Designing a minibinder against a bacterial DUF192 domain

The site on this bacterial DUF192 domain-containing protein posed a problem of mixed chemistry. It consisted mostly of loops, with acidic and polar groups lying beside valine, leucine, proline and tryptophan. A binder had to cover the greasy parts while leaving the polar ones access to water or a partner.

The target sequence: MKHFFVVISFLFIFACQGSHEKKQPSLPPPPSQPTASLATKQGNFVLQLEIANTPEKREQGLMHRTDLGDDKAMLFIWDENVLSSFWMKDTPTALDIIFLNDKKVVTYIAPDNKPLSEDLITPLKPFRYALEVKAGFALKTGLKVGDIIEFSLP

The starting design, a 79-residue minibinder: MSNGKERRVIIYRKPVGASLEDAEKYEVKFYPIEEVISLAREKGFSEKLIERIRGALEYEEKEDHDSLTIEIDTRGLRD

Modelled complex:
Amino acid sequence: MKHFFVVISFLFIFACQGSHEKKQPSLPPPPSQPTASLATKQGNFVLQLEIANTPEKREQGLMHRTDLGDDKAMLFIWDENVLSSFWMKDTPTALDIIFLNDKKVVTYIAPDNKPLSEDLITPLKPFRYALEVKAGFALKTGLKVGDIIEFSLP
Amino acid sequence: MSNGKERRVIIYRKPVGASLEDAEKYEVKFYPIEEVISLAREKGFSEKLIERIRGALEYEEKEDHDSLTIEIDTRGLRD
Repeated sequence: MKHFFVVISFLFIFACQGSHEKKQPSLPPPPSQPTASLATKQGNFVLQLEIANTPEKREQGLMHRTDLGDDKAMLFIWDENVLSSFWMKDTPTALDIIFLNDKKVVTYIAPDNKPLSEDLITPLKPFRYALEVKAGFALKTGLKVGDIIEFSLP
Repeated sequence: MSNGKERRVIIYRKPVGASLEDAEKYEVKFYPIEEVISLAREKGFSEKLIERIRGALEYEEKEDHDSLTIEIDTRGLRD
């Protein structure tokens, strides 16, 4: 018995799939970039999101990042409600940090956090999401506690 | 509150910046608030920190949530 290489009529089928369909890693994803949307008295605003949904990604955050555009944000997601702290360690861009409960209602806004600060930012209420944006976003948009931010996630 | 749902609190206590993998972990299943507070006192948490934990647990209970994770950094939440 020759180690199944003669049975590699399956191999031809796999190889043909590999050469036509399987060279592409998968079907195209459903399309859109993750976004956050909010409506305030100042207007309608959309942020393009980078997602931090693992402990490692959340701890990294925007450390060492200098490339955050005015229309970009990082959305932090937990699987459960959490009471935790944030900081600006190794974070060179000044940020607003917006905390949301499990209903995506803003419960706390920590505005204008100083680059590289190791001071802890600790909301009093549990949260499910946090949104890091360039400092000044909340002031410019008029975002306040009690507003709802909607996410469009893949 | 225990309508067939499993309720729990997980508390991680760690130095600021340490990973959760290295944290002290305390888990209370099917909690009344007083059981969590008693554990926190037993583990030497300050009364200021205990007050914050109580406030969070009361909020979660009012909102009928099933679980809460509390992450305590020894520098950030002391006194």

All structures and outcomes here came from computer prediction, and none was confirmed by experiment.

In the starting model, the binder's third strand ran along target residues E80 to S84, pairing backbone to backbone through binder T69 and E71. Its second helix lay against target T122, K125 and P126. Each candidate was made from the baseline, the best design up to that point, and compared with it.

Candidate 1. The edit G17→F was predicted to weaken binding greatly. Binder G17 sat in a loop and only grazed target E59, while its neighbor, binder V16, rested on target W87. With phenylalanine there, the model could not place the binder with confidence. Glycine permits backbone angles that other residues resist, so the loop may have needed that freedom or lacked room for a ring.

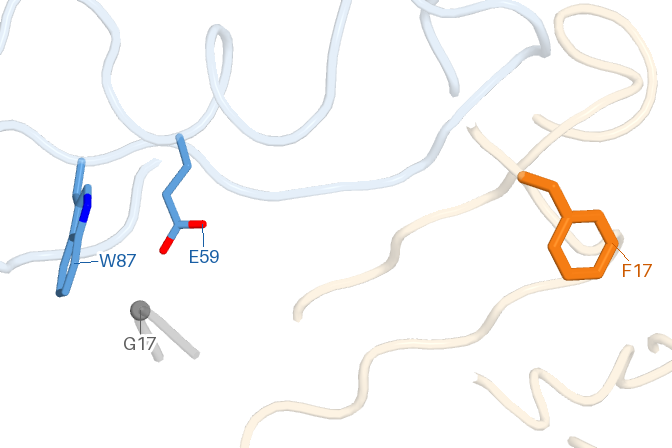
G17→F overlaid on the earlier pose near target E59 and W87, with the old side chain in gray, the new one in orange and target residues in blue. In every panel, a dashed line is a polar contact in that particular model; some don't hold up in repeat predictions, and the text doesn't count them.

Candidate 2. With Y59→F, the binder was less likely to bind, by the model. Y59, in the second helix, had lain against target K125 and P126, and the variant had no reliable docking position. Phenylalanine keeps the ring and drops only the hydroxyl, so those packing contacts did not explain the loss. The polar tip may have had a role of its own.

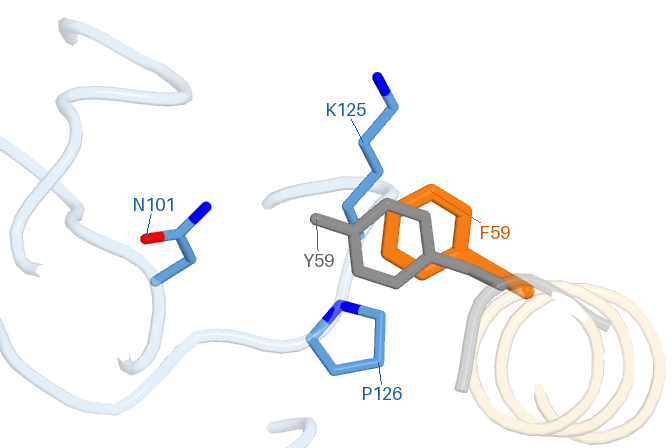
Y59→F with target N101, K125 and P126.

Candidate 3. Together, A56→L and S67→A were expected to reduce affinity sharply. Binder A56, in the second helix, had touched target P126, and binder S67, in the third strand, had hydrogen-bonded to target E80. No dependable complex emerged. Leucine may have crowded a close contact, and alanine cannot make serine's hydrogen bond, but the two effects could not be separated.

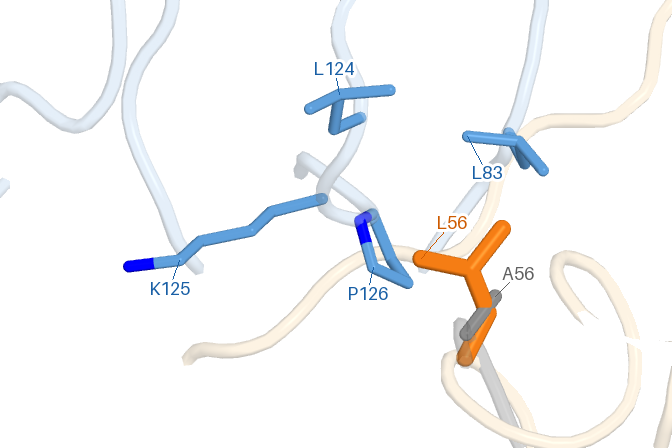
A56→L overlaid on the earlier pose, with target L83, L124, K125 and P126.

Candidate 4. The edit L77→P was predicted to strengthen binding. L77, in a loop near the binder's C-terminus, had rested on target T122, whereas proline made no lasting contact. Elsewhere, binder E63 gained a salt bridge to target K103. Proline restricts the backbone, so the benefit may have come indirectly, through a tail that sat differently. This design became the baseline.

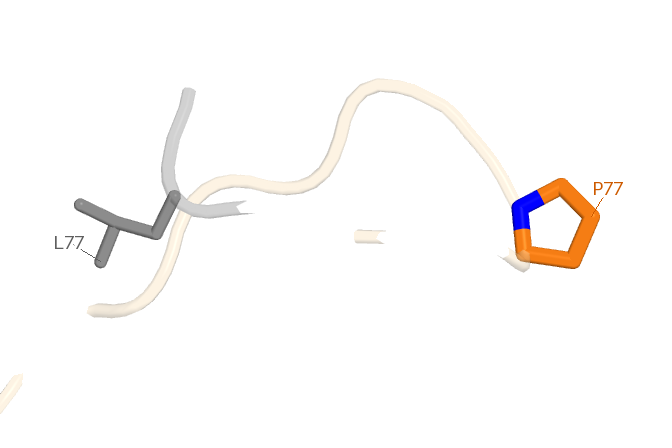
L77→P, with the old binder overlaid on the new pose and no target residue close enough to draw.

Candidate 5. After A56→Y, the design was far less likely to bind, by the model. In the new baseline, binder A56 nestled against target L83 and P126. Tyrosine left the binder without a credible pose, probably because a ring could not fit where a methyl group had sufficed.

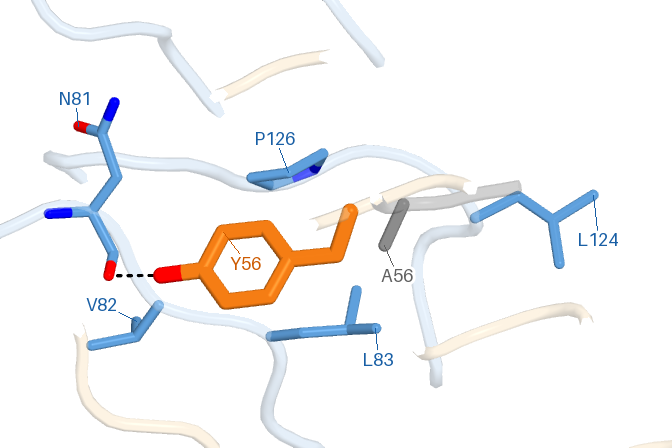
A56→Y with target N81, V82, L83, L124 and P126.

Candidate 6. The edit A56→G was expected to reduce affinity substantially. It removed the methyl group that met target L83 and P126, and the model again found no convincing placement. Crowding could not explain this result. Glycine gives up nonpolar contact and tends to destabilize helices, so the position seemed to need a side chain, though a small one.

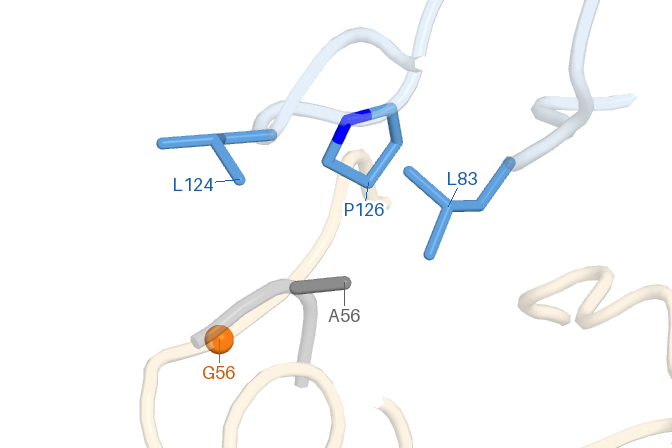
A56→G overlaid on the earlier pose, with target L83, L124 and P126.

Candidate 7. With S67→Q, predicted affinity was essentially unchanged. Binder S67 had hydrogen-bonded to target E80, while glutamine simply leaned against it, and the salt bridge from binder R8 to the same glutamate disappeared. Neither interaction seemed essential, perhaps because water competes well for such polar groups. That also cast suspicion on A56→L in candidate 3, although alanine at 67 was never tried alone. The baseline kept serine.

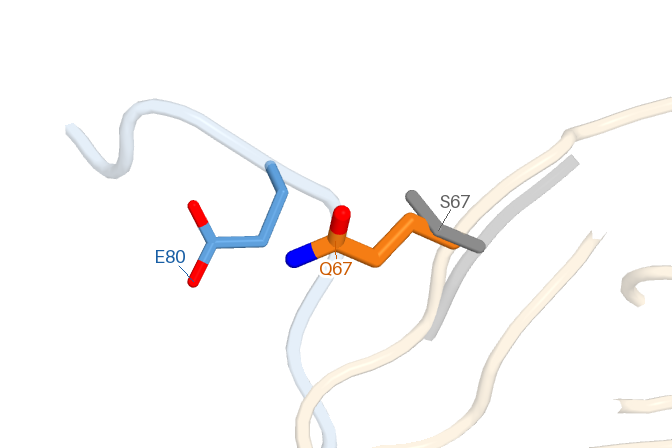
S67→Q beside target E80.

Candidate 8. The pair Y59→N and E71→D was predicted to weaken binding. In this baseline, binder Y59 hydrogen-bonded to target N101 and lay on K125 and P126, but asparagine reached only P126. In the third strand, binder D71 kept its backbone pairing with target L83 and its hydrogen bond to S84, yet lost touch with V82. The salt bridge from binder E63 to target K103 also went. Both shorter side chains covered less surface, and either could have been responsible. The bond to N101 did suggest a use for the hydroxyl removed in candidate 2.

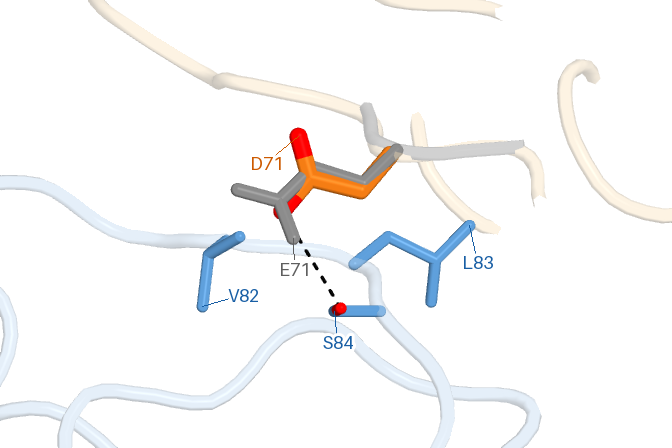
E71→D, with the old binder overlaid on the new pose, beside target V82, L83 and S84.

Candidate 9. Combining A56→Q with T69→N made the design much less likely to bind, by the model. Binder T69 had paired with the backbone of target N81 and L83, hydrogen-bonded to E80 and touched V82. The variant could not be docked with any certainty. Asparagine suits a strand less well than branched threonine, and glutamine brought bulk and polarity to alanine's spot against target L83 and P126. Either edit might have been enough.

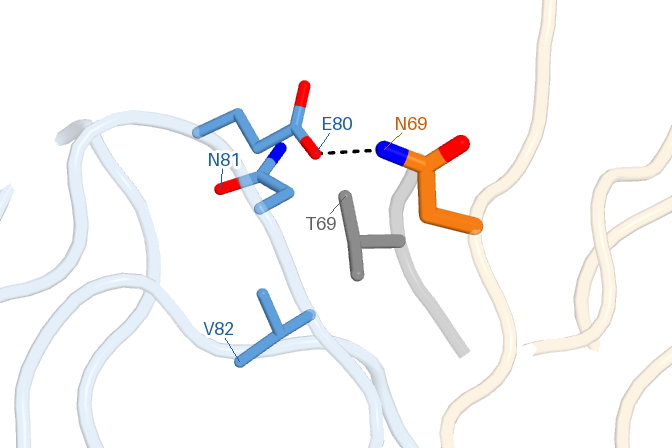
T69→N with target E80, N81 and V82.

Candidate 10. A large drop in affinity was expected from A56→D. Aspartate put a charge where the binder's methyl group had met nonpolar target L83 and P126, and no trustworthy pose resulted. Stripping water from a carboxylate without offering a partner is costly. Alongside the tyrosine and glycine results, this pointed to a narrow preference for something small and nonpolar.

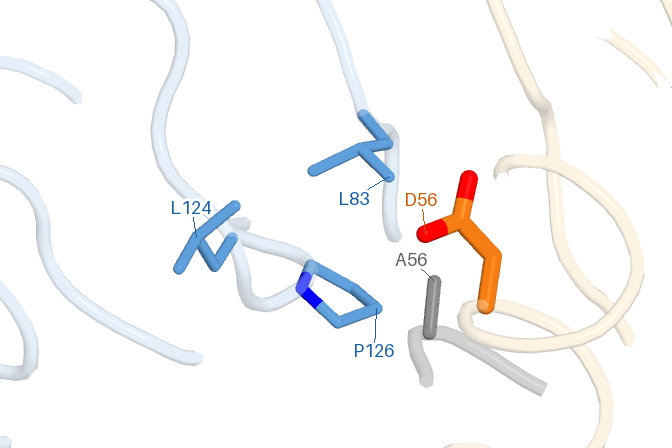
A56→D with target L83, L124 and P126.

Candidate 11. The model predicted that R75→G would weaken binding. From its loop, binder R75 had hydrogen-bonded to the backbone of target E118, while glycine held no steady contact. Binder L20 newly touched target P55 and binder P77 touched target E118, but the bridge from binder E63 to target K103 was lost. The new packing apparently did not make up for the missing polar links or a looser loop.

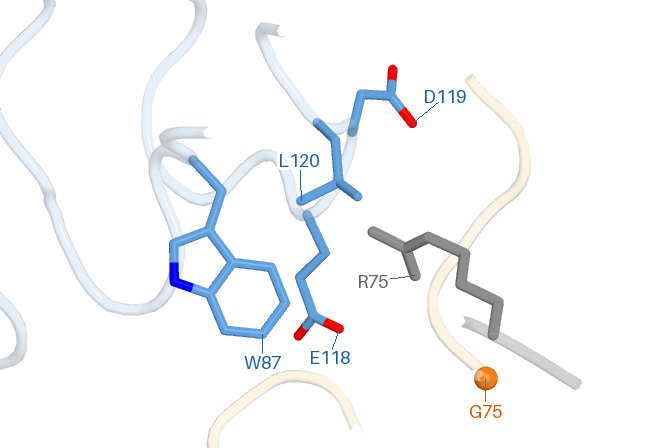
R75→G with target W87, E118, D119 and L120.

Candidate 12. The edit I70→K was predicted to weaken binding severely. Binder I70 had rested on target L83 from the middle of the paired strand, and with lysine the model settled on no clear complex. Isoleucine favors strands and buries well, so a flexible, charged replacement probably disturbed the interface, the binder's own fold, or both.

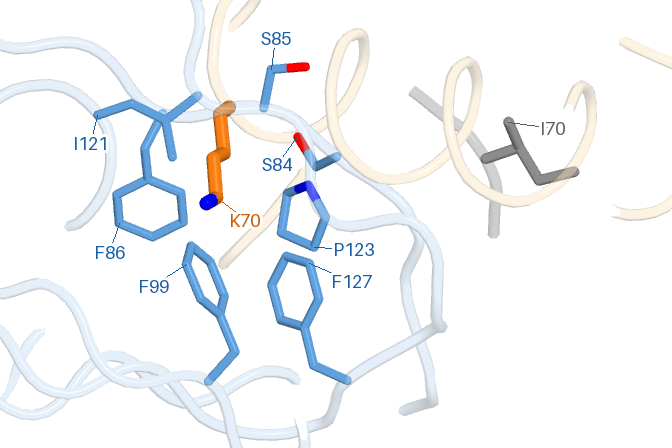
I70→K overlaid on the earlier pose, with target residues including S84, S85, F86, F99 and F127.

Candidate 13. Carrying E71→L and D73→H, the binder was less likely to bind, by the model. Leucine kept the backbone pairing with target L83 and still touched S84, but lacked glutamate's hydrogen bond to S84 and its contact with V82. Farther along the strand, binder D73 had only brushed target S85 and L120, whereas histidine hydrogen-bonded to S84 and lay against S85. Those added contacts did not yield a better design, though neither edit could be blamed alone.

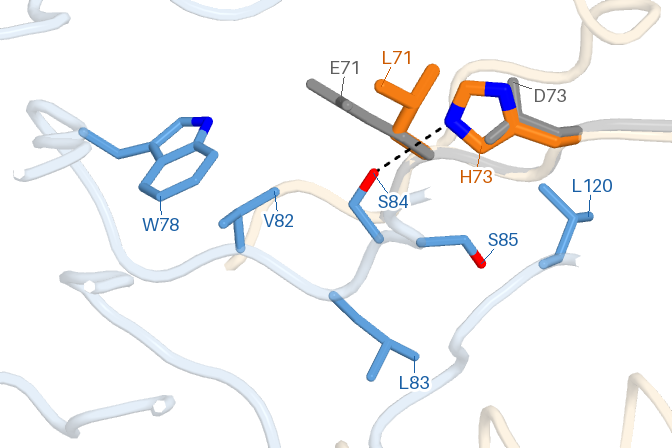
E71→L and D73→H with target W78, V82, L83, S84, S85 and L120.

Candidate 14. The edits A40→L and E60→M were expected to enhance affinity greatly. Position 40, in the binder's first helix, had no steady target contact before or after. Binder E60, in the second helix, had hydrogen-bonded to target N81 and pressed against N81 and P126. Methionine kept none of this, and binder A56 lost its contact with target L83, so the contacts did not explain the gain. Leucine may have firmed up the fold, or removing a partly buried charge near the acidic target E80 and D102 may have helped. Both edits went into the new baseline.

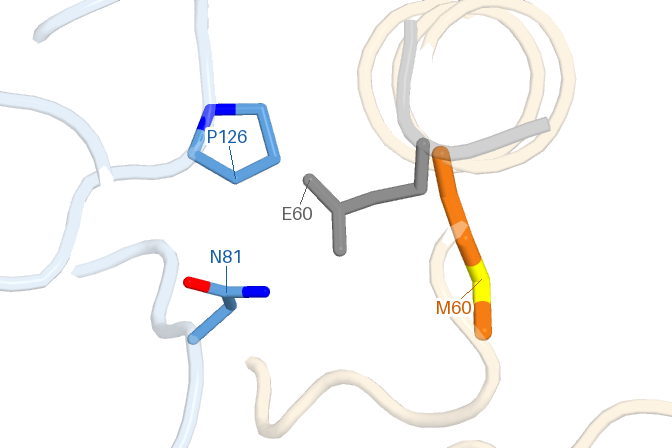
E60→M with target N81 and P126.

Candidate 15. With L68→Q, binding was predicted to weaken dramatically. Binder L68, in the third strand, had packed against target N81, V82 and P126. Glutamine held none of them, and the binder shifted. Binder M60 now met target N81 and P126, and binder D66 made a backbone hydrogen bond to target D102. However, binder H65 lost its hydrogen bond to target N81, and binder T69 lost both its pairing with N81 and its contact with V82. Leucine's nonpolar bulk appeared to hold the strand in place.

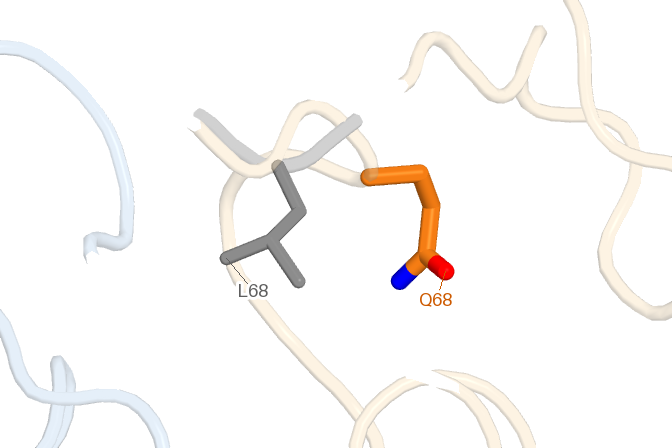
L68→Q, with the old binder overlaid on the new pose and no target residue close enough to draw.

Candidate 16. The combination of L68→T and E71→D was expected to reduce affinity. Threonine still reached target N81, V82 and P126, perhaps because it retains some nonpolar surface. Binder D71 kept its backbone pairing with target L83 and still touched S84, but lost the S84 hydrogen bond and the V82 contact. Binder T69 also parted from V82. Thinner coverage of that valine was a plausible cause, though the edits were not separated.

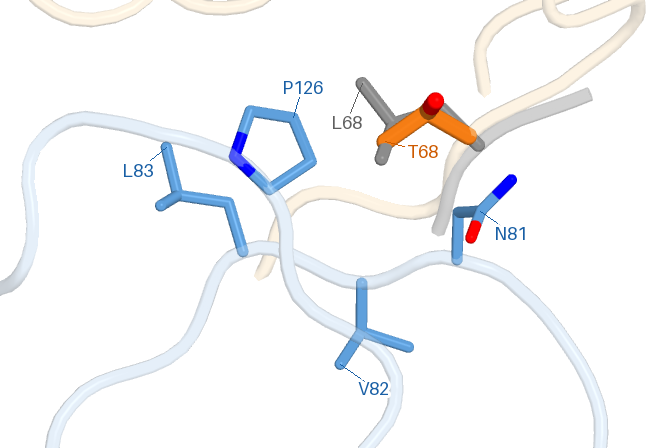
L68→T with target N81, V82, L83 and P126.

The best design overall was candidate 14, which carried A40→L, E60→M and L77→P. It had a confidently modelled interface and was predicted to bind far more strongly than the start, although none of its three new side chains held a steady target contact.

The final sequence: MSNGKERRVIIYRKPVGASLEDAEKYEVKFYPIEEVISLLREKGFSEKLIERIRGALEYMEKEDHDSLTIEIDTRGPRD

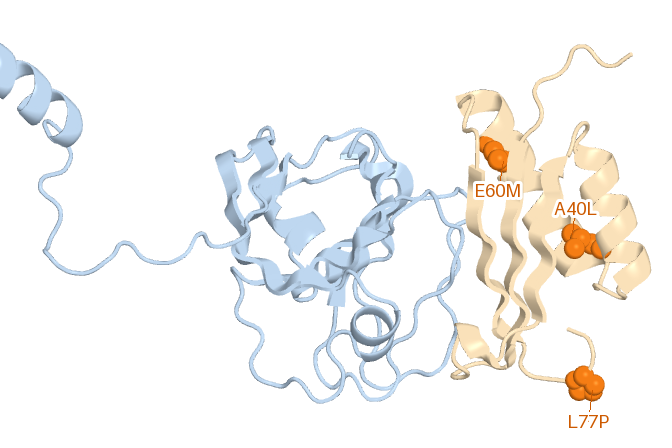
The final complex, with the target in pale blue, the binder in pale orange and the side chains that differ from the start as orange spheres.

For this target, the predictions favored a binder strand paired with the backbone of target N81 and L83, with nonpolar L68 and I70 covering target V82, L83 and P126. Threonine at binder position 69 and glutamate at 71 supplied both packing and hydrogen bonds, although their replacements were tried only alongside other edits. In the second helix, the model preferred a small alanine at 56 against target P126 and a tyrosine, hydroxyl included, at 59 over K125 and P126. In the loops, it favored glycine at 17, proline at 77 and an arginine at 75 reaching the target E118 backbone. Leucine at 40 and methionine at 60 were favored as a pair, while position 67 accepted serine or glutamine.

The predictions argued against bulk, charge or glycine at binder position 56, polar or charged replacements at 68 and 70, and a large ring at 17. Added contacts alone were a poor guide to what the model preferred.